Side-chain requirements for a minibinder against HypA

The target is the hydrogenase maturation factor HypA from Chroococcales: MHEISLMEETLTIILETAQKENAVKIHRLNMRIGAVSGVVPEALQFAFDVTTQGTIAADAQLNIELVPTLCHCTECNRKFAPIDIIYQCECGSLNNKIIQGKEIEIVSLEIS

The starting design is an 84-residue minibinder: QRRREYREEPRVEVRELTLPDDGERFYLYSMFGVIEYEDENGEERKIVYPFVRFMAAEDEMSEEEIEEWMEEREREFEEARRRQ

Modelled complex:
Amino acid sequence: MHEISLMEETLTIILETAQKENAVKIHRLNMRIGAVSGVVPEALQFAFDVTTQGTIAADAQLNIELVPTLCHCTECNRKFAPIDIIYQCECGSLNNKIIQGKEIEIVSLEIS
Amino acid sequence: QRRREYREEPRVEVRELTLPDDGERFYLYSMFGVIEYEDENGEERKIVYPFVRFMAAEDEMSEEEIEEWMEEREREFEEARRRQ
């Protein structure tokens, strides 16, 4: 499962970060996940619950901020949100680039 | 609540990561900041901002995109600092 592997790497990063700050406990992990990132938030939460056991993050809360998709039309330079799976600008163009919605980010963690 | 912060010079680290289960490759972009405070019980806590972004290798950020990302993270950190 992709989310478990992603969370295992995330856990490695946050444990190293916490250790550098001499932490004894992680209380909260804040992540930002784009709507078209390919990461399923519920699967990521499950992965968090499993992978943190036995670590200083075992009792930590995972907060996921879901980021909606935003596109930039390369014909008229407007920004637009797709409707369902339709990536079409108001000008009628299908030529665009996704500028928001692919995020997979570790934003912050609260430690003590 | 008393706040402290560490002075960090902005820089973005870029690393490559390969997931062991499917071999998917990512570039990792990161910056670092820390805010210290006391919780409601008087215990010291920190909020650490590693700002790690995982980007699939085919979506590698340009230098301009990295700079824009960094500027947004700096604004985000400053806003968080004001709230603490």

The site combines a target strand, running from Ile104 to Ser112, with a helical face bearing Ser5, Leu6, Glu9, Ile13, Thr17 and Glu21. Binder residues 46 to 54 pair with the strand through backbone hydrogen bonds, and several of their side chains reach the helix. All structures and binding effects described here are computed, and none of the binders has been made or assayed. Each variant introduces mutations into the working design, the best binder so far.

The first variant, Lys46Ile/Tyr49Arg, is predicted to destabilize the complex. Ile46 keeps the backbone hydrogen bond and packing with target Ile111, but it cannot reproduce the lysine's salt bridge and hydrogen bond to target Glu21. Arg49 lies against target Ser108, as the tyrosine does. This variant alone cannot assign the cost to either mutation.

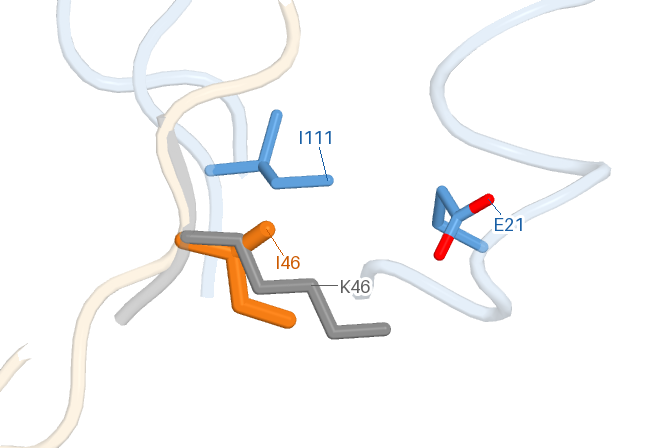
Lys46Ile beside target Glu21 and Ile111, with the old side chain in gray, the new one in orange and target residues in blue. The close-ups each come from a single predicted structure, whose polar contacts are dashed; the text counts only contacts that most of the models share.

With Tyr6Phe/Lys46Ile, predicted binding is essentially unchanged. Position 46 again gives up its bonds to target Glu21, which also loses a marginal contact with binder Tyr6 and its packing with binder Phe32. The lysine's salt bridge therefore seems dispensable, making Tyr49Arg the likelier source of the previous loss, although the contacts do not show why.

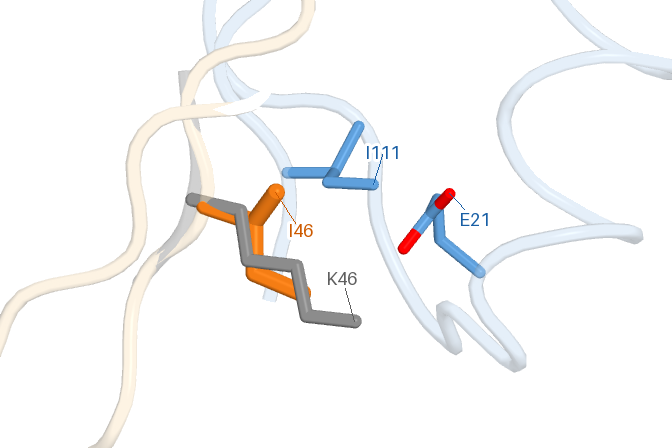
Lys46Ile with target Glu21 and Ile111.

Predicted affinity falls sharply for Asp21Ser/Val52Asn/Arg73Tyr. Ser21 preserves the hydrogen bond to target Ser5, and Tyr73 removes a positive charge from the vicinity of target Arg32. Val52 spans target Ile13 and Ile106, whereas asparagine retains only the contacts with Ile106. Placing a polar amide in this hydrophobic setting is probably the main cost.

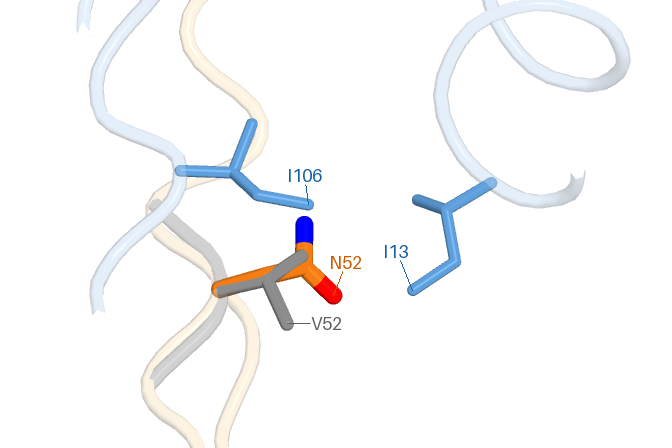
Val52Asn with target Ile13 and Ile106.

Glu8Phe/Ser30Gly/Lys46Gln is predicted to be very harmful. No reliable bound arrangement emerges, so the new contacts cannot be described. Neither Glu8, in a binder loop, nor Ser30, in its second strand, steadily contacts the target beforehand. Glycine may weaken the binder's sheet, but the effects of the mutations cannot be separated.

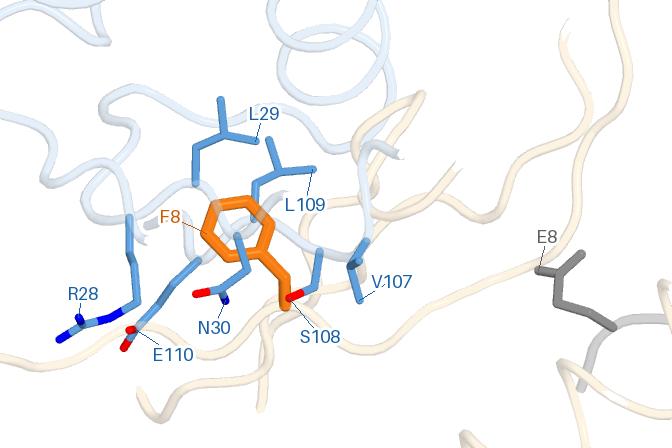
Glu8Phe, with the variant superposed on the earlier pose, near target Arg28 to Asn30 and Val107 to Glu110.

Leu17Phe/Asn41Asp/Lys46Arg is predicted to be harmless, with no clear gain. Phenylalanine takes over the leucine's contact with target Glu9, and loop position 41 stays out of the interface. Arg46 maintains the hydrogen bond to the backbone of target Glu21 without the salt bridge, again suggesting that this charge pair matters little.

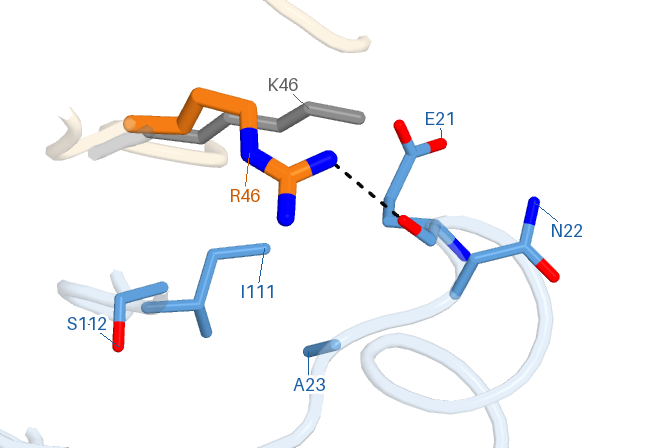
Lys46Arg among target Glu21, Asn22, Ala23, Ile111 and Ser112.

For Val52Met/Asp59Glu, predicted binding is reduced. Met52 still reaches target Ile13 and Ile106, and Glu59 adds packing to the loop's salt bridge with target Lys102, so no lost contact explains the result. One possibility is that valine, being compact and β-branched, fits this strand position better than flexible methionine.

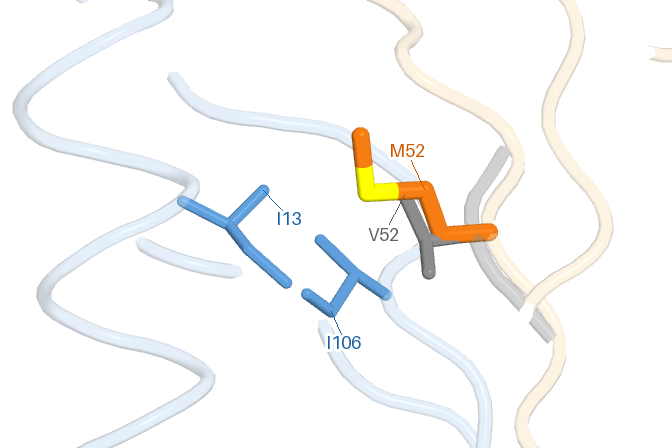
Val52Met against target Ile13 and Ile106.

Val48Ser/Tyr49His/Arg53Gly lowers the predicted affinity. Val48 fits among target Thr17, Leu109 and Ile111, of which serine reaches only Leu109. Gly53 forfeits the salt bridge to target Glu105, while His49 remains against target Ser108. Binder Phe51 also loses its backbone hydrogen bond to target Ile106, suggesting that the smaller side chains loosen the strand pairing.

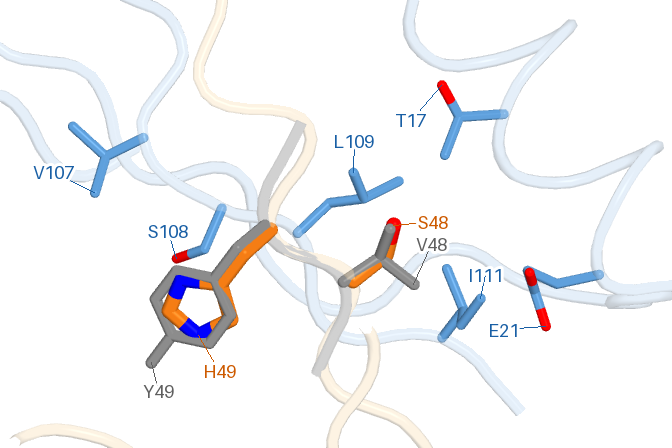
Val48Ser and Tyr49His with target Thr17, Glu21, Val107 to Leu109, and Ile111.

The combination Tyr49Arg/Phe51Lys/Phe54Val is predicted to destabilize the complex severely, and the binder can no longer be placed with confidence. In the working design, Tyr49 covers target Ser108, Phe51 covers target Val107, and Phe54 sits among target Leu6, Ile104 and Ile106. Exchanging these rings for charged or smaller groups plausibly strips away much of the hydrophobic interface.

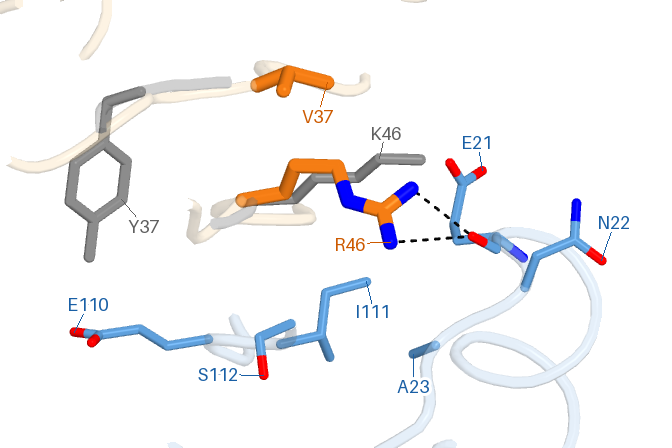
Lys46Arg and Tyr37Val with target Glu21, Glu110 and Ile111.

Leu17Phe/Tyr37Val/Lys46Arg, which precedes that combination in the series and is built on the same working design, leaves predicted binding about the same. Phe17 rests on target Glu9, and Arg46 here retains the salt bridge to target Glu21. Val37, in the third strand, cannot make the tyrosine's hydrogen bond to target Glu110, so that bond appears expendable, in contrast to the set of aromatic rings that includes binder Phe54.

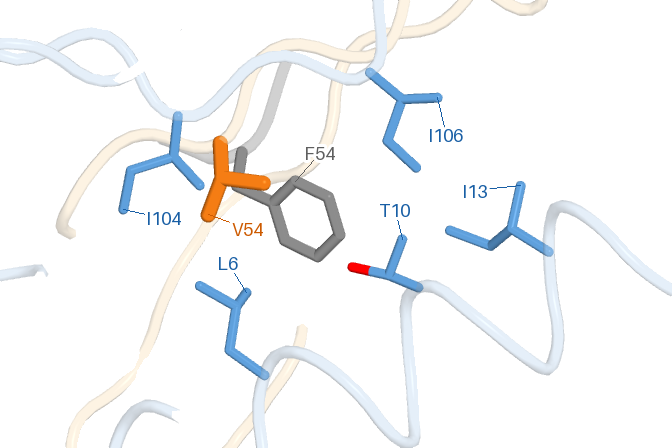
Phe54Val with target Leu6, Thr10, Ile13, Ile104 and Ile106.

With Asp21Pro/Phe32Tyr, predicted binding is improved. Binder Phe32 merely leans on target Glu21, whereas tyrosine hydrogen-bonds to it and packs against target Thr17 and Lys20. Pro21 gives up the hydrogen bond to target Ser5. The tyrosine, whose ring and hydroxyl suit a partly polar helix surface, is the likelier contributor, though it is not tested alone. Both loop mutations enter the working design.

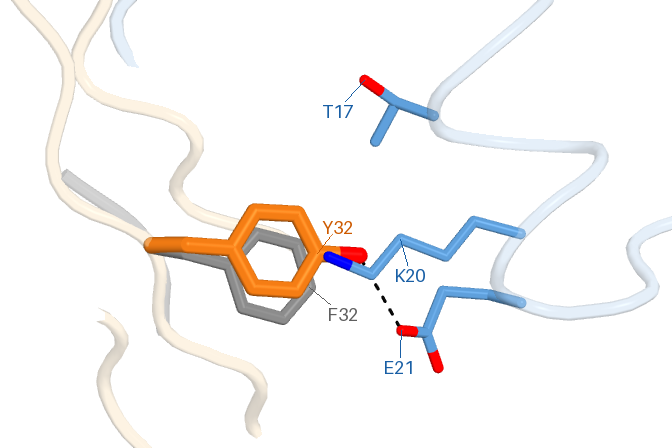
Phe32Tyr with target Thr17, Lys20 and Glu21.

Tyr6Phe/Tyr37Leu is predicted to be neutral and is not retained. In the new working design, Tyr6 hydrogen-bonds to target Glu21 and Tyr37 only grazes target Glu110. Neither replacement holds a steady contact, while binder Arg45 gains packing with target Glu110. Both tyrosines seem peripheral.

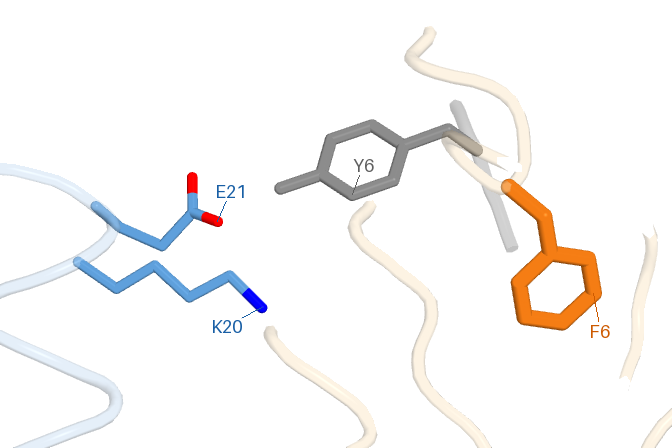
Tyr6Phe near target Lys20 and Glu21.

Predicted affinity falls with Pro20Tyr/Arg45Val/Phe54Lys. Lys54 forms a salt bridge to target Glu9 and stays paired with target Ile104, but abandons the ring's packing with target Leu6, Ile13 and Ile106. A charge pair seems a poor exchange for filling this hydrophobic recess. The other mutations may contribute, since position 20 leaves target Met1 and position 45 shifts from target His27 to Glu110.

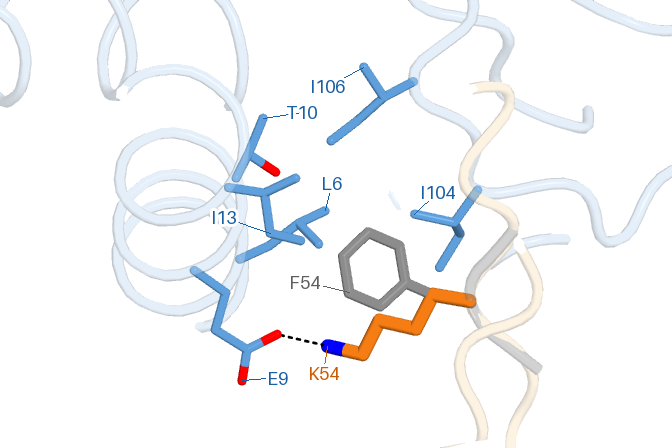
Phe54Lys among target Leu6, Glu9, Thr10, Ile13, Ile104 and Ile106.

Arg15His/Leu17Tyr/Pro20His is predicted to be harmful. Arg15 and Leu17, on the binder's first strand, both rest against target Glu9, the arginine also forming a salt bridge. His15 loses that contact, Tyr17 only brushes the glutamate, and His20 lacks the proline's contact with target Met1. Together they appear to loosen the hold on the target's amino-terminal region.

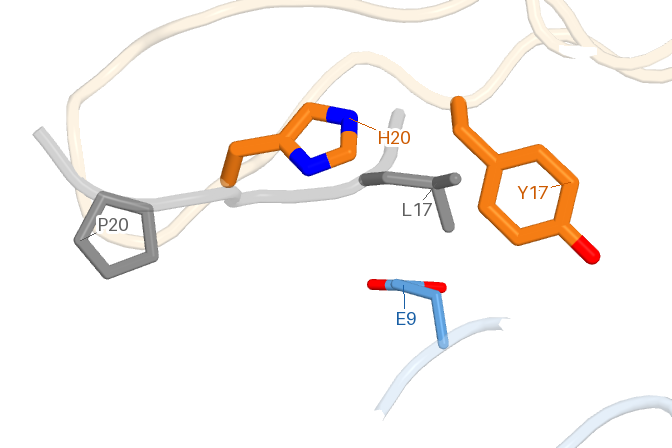
Pro20His and Leu17Tyr near target Glu9, with the old binder superposed on the new pose.

For Leu28Met/Phe51Val/Glu76Leu, predicted binding is greatly reduced. Met28 gains packing with target Ile13, but Val51 retains little of the phenylalanine's contact with target Val107 and loses the backbone hydrogen bond to target Ile106. On the binder helix, Leu76 removes the salt bridge to target Arg32. Either loss could account for the drop.

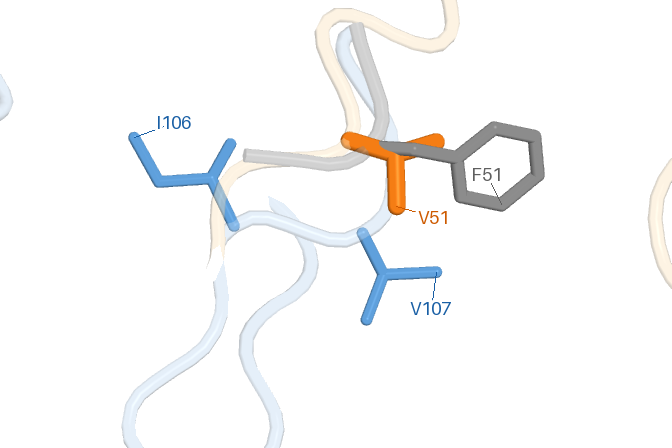
Phe51Val beside target Ile106 and Val107.

Leu17Phe/Leu19Phe/Tyr32Glu leaves predicted affinity about level and is not adopted. Position 17 moves from target Glu9 to Ser5 and Leu6, while position 19 leaves those two for target Val39 and Ile104, keeping His2. Glu32 trades the tyrosine's contacts for a salt bridge to target Lys20, but sits near the like charge of target Glu21. Gains and losses may cancel.

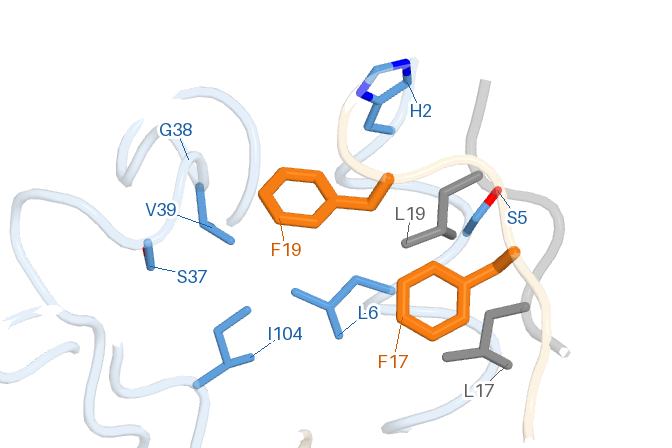
Leu19Phe and Leu17Phe near target His2, Ser5, Leu6, Val39 and Ile104, with the old binder superposed on the new pose.

Pro21Asp/Tyr27Lys/Lys46Ala is predicted to stabilize the complex substantially. The restored Asp21 hydrogen-bonds to and packs against target Ser5. Ala46 drops the bonds to target Glu21 but preserves backbone pairing and packing with target Ile111, and neighboring binder Ile47 now meets target Glu110. Position 27 has no steady target contact before or after, so any effect there is probably indirect. No single mutation can be credited, and all three pass into the working design.

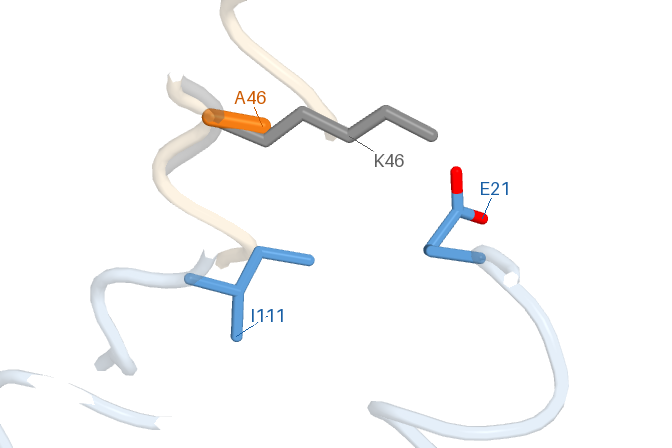
Lys46Ala with target Glu21 and Ile111.

Predicted affinity falls steeply with Phe26Gly/Val48Phe/Val52Ser. Ser52 loses target Ile13, as asparagine does, supporting the need for a nonpolar side chain here. The bulkier Phe48 exchanges packing with target Leu109 for Glu21, and binder Tyr32 loses packing with target Lys20 and Glu21. Gly26 removes only faint contacts with target His2 and Ile104, but may weaken the binder's second strand.

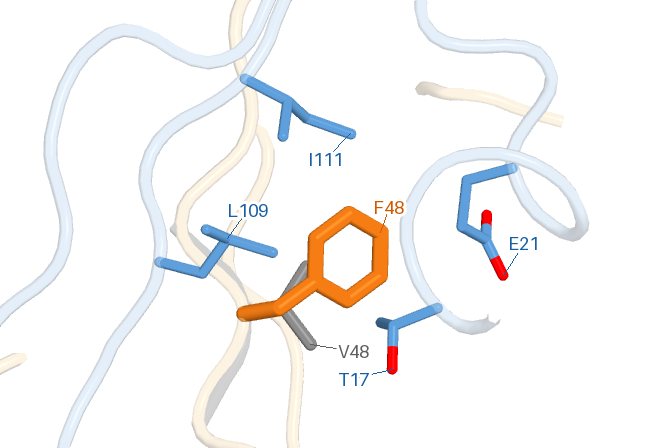
Val48Phe among target Thr17, Glu21, Leu109 and Ile111.

Leu17Val/Glu44Asp/Val48Leu is predicted to weaken the complex. Val17 still meets target Glu9, and position 44 remains marginal at target Ser112. Leu48 keeps the valine's partners and extends to target Glu21, while binder Tyr32 and Ile47 lose their packing with target Lys20 and Glu110, respectively. As with phenylalanine, a larger residue at 48 may displace its neighbors.

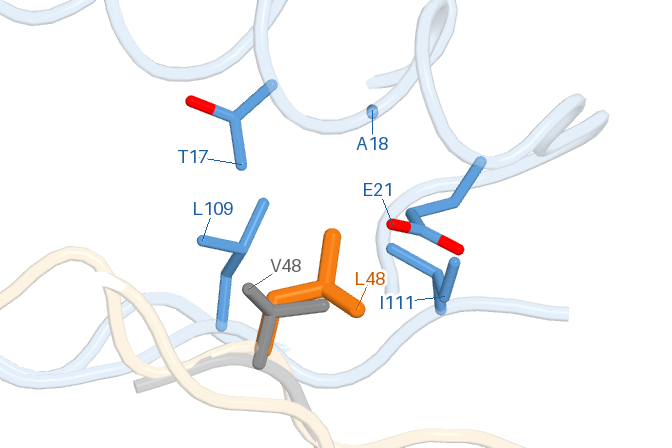
Val48Leu among target Thr17, Ala18, Glu21, Leu109 and Ile111.

With Leu19Phe/Asp22Glu/Arg53Met, predicted binding is strongly reduced. Phe19 and Glu22 both gain packing with target His2, and Met53 lies against target Glu103 and Glu105, but the salt bridge from position 53 to Glu105 is gone. Binder Arg73 takes up that glutamate, apparently without compensating. The result agrees with the Arg53Gly variant in suggesting a role for Arg53, although packing by binder Asp21, Tyr32 and Ile47 also suffers.

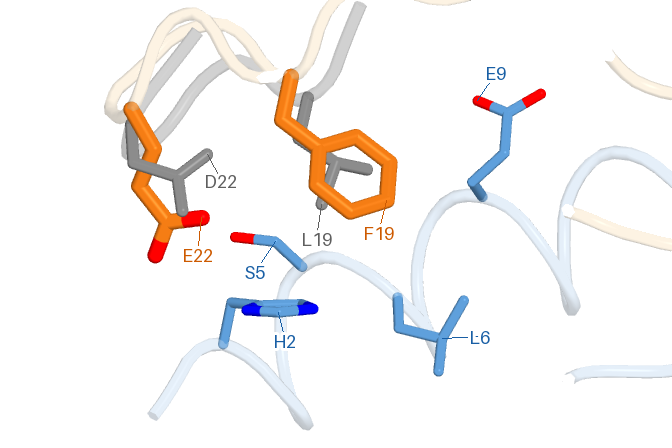
Leu19Phe and Asp22Glu with target His2, Ser5, Leu6 and Glu9.

The best design overall carries Tyr27Lys/Phe32Tyr/Lys46Ala relative to the start, with a confidently modelled interface and much improved predicted binding: QRRREYREEPRVEVRELTLPDDGERFKLYSMYGVIEYEDENGEERAIVYPFVRFMAAEDEMSEEEIEEWMEEREREFEEARRRQ

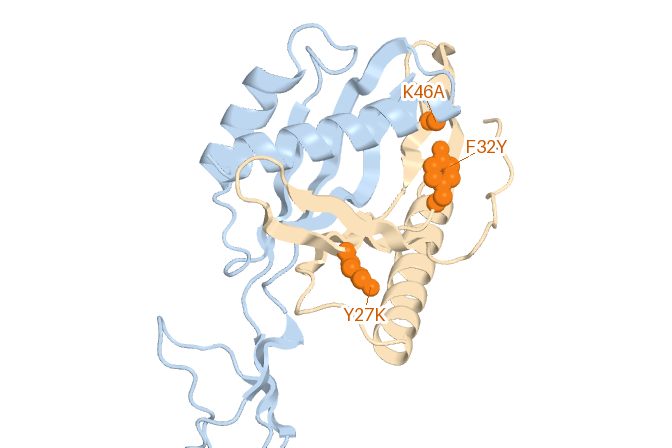
The final complex, with the target in pale blue, the binder in pale orange and side chains that differ from the start as orange spheres.

The predictions favor a binder that pairs its backbone with the target strand from Ile104 to Ile111 and fills the space between strand and helix with closely fitted nonpolar side chains. In this scaffold, that means valine at 48 and 52 and phenylalanine at 54, with Phe51 covering target Val107. Around this core, they favor Arg53 opposite target Glu105, Tyr32 beside target Lys20 and Glu21, Asp21 at target Ser5, and possibly Glu76 opposite target Arg32. Alanine suffices at binder position 46, and the hydrogen bonds of binder Tyr6 and Tyr37 appear optional.

These preferences are inferred from combined mutations. With that limit, the predictions argue against polar or larger residues at binder positions 48 and 52, loss of the aromatic residues Tyr49, Phe51 and Phe54, removal of the charge at 53, and glycine within the binder's strands.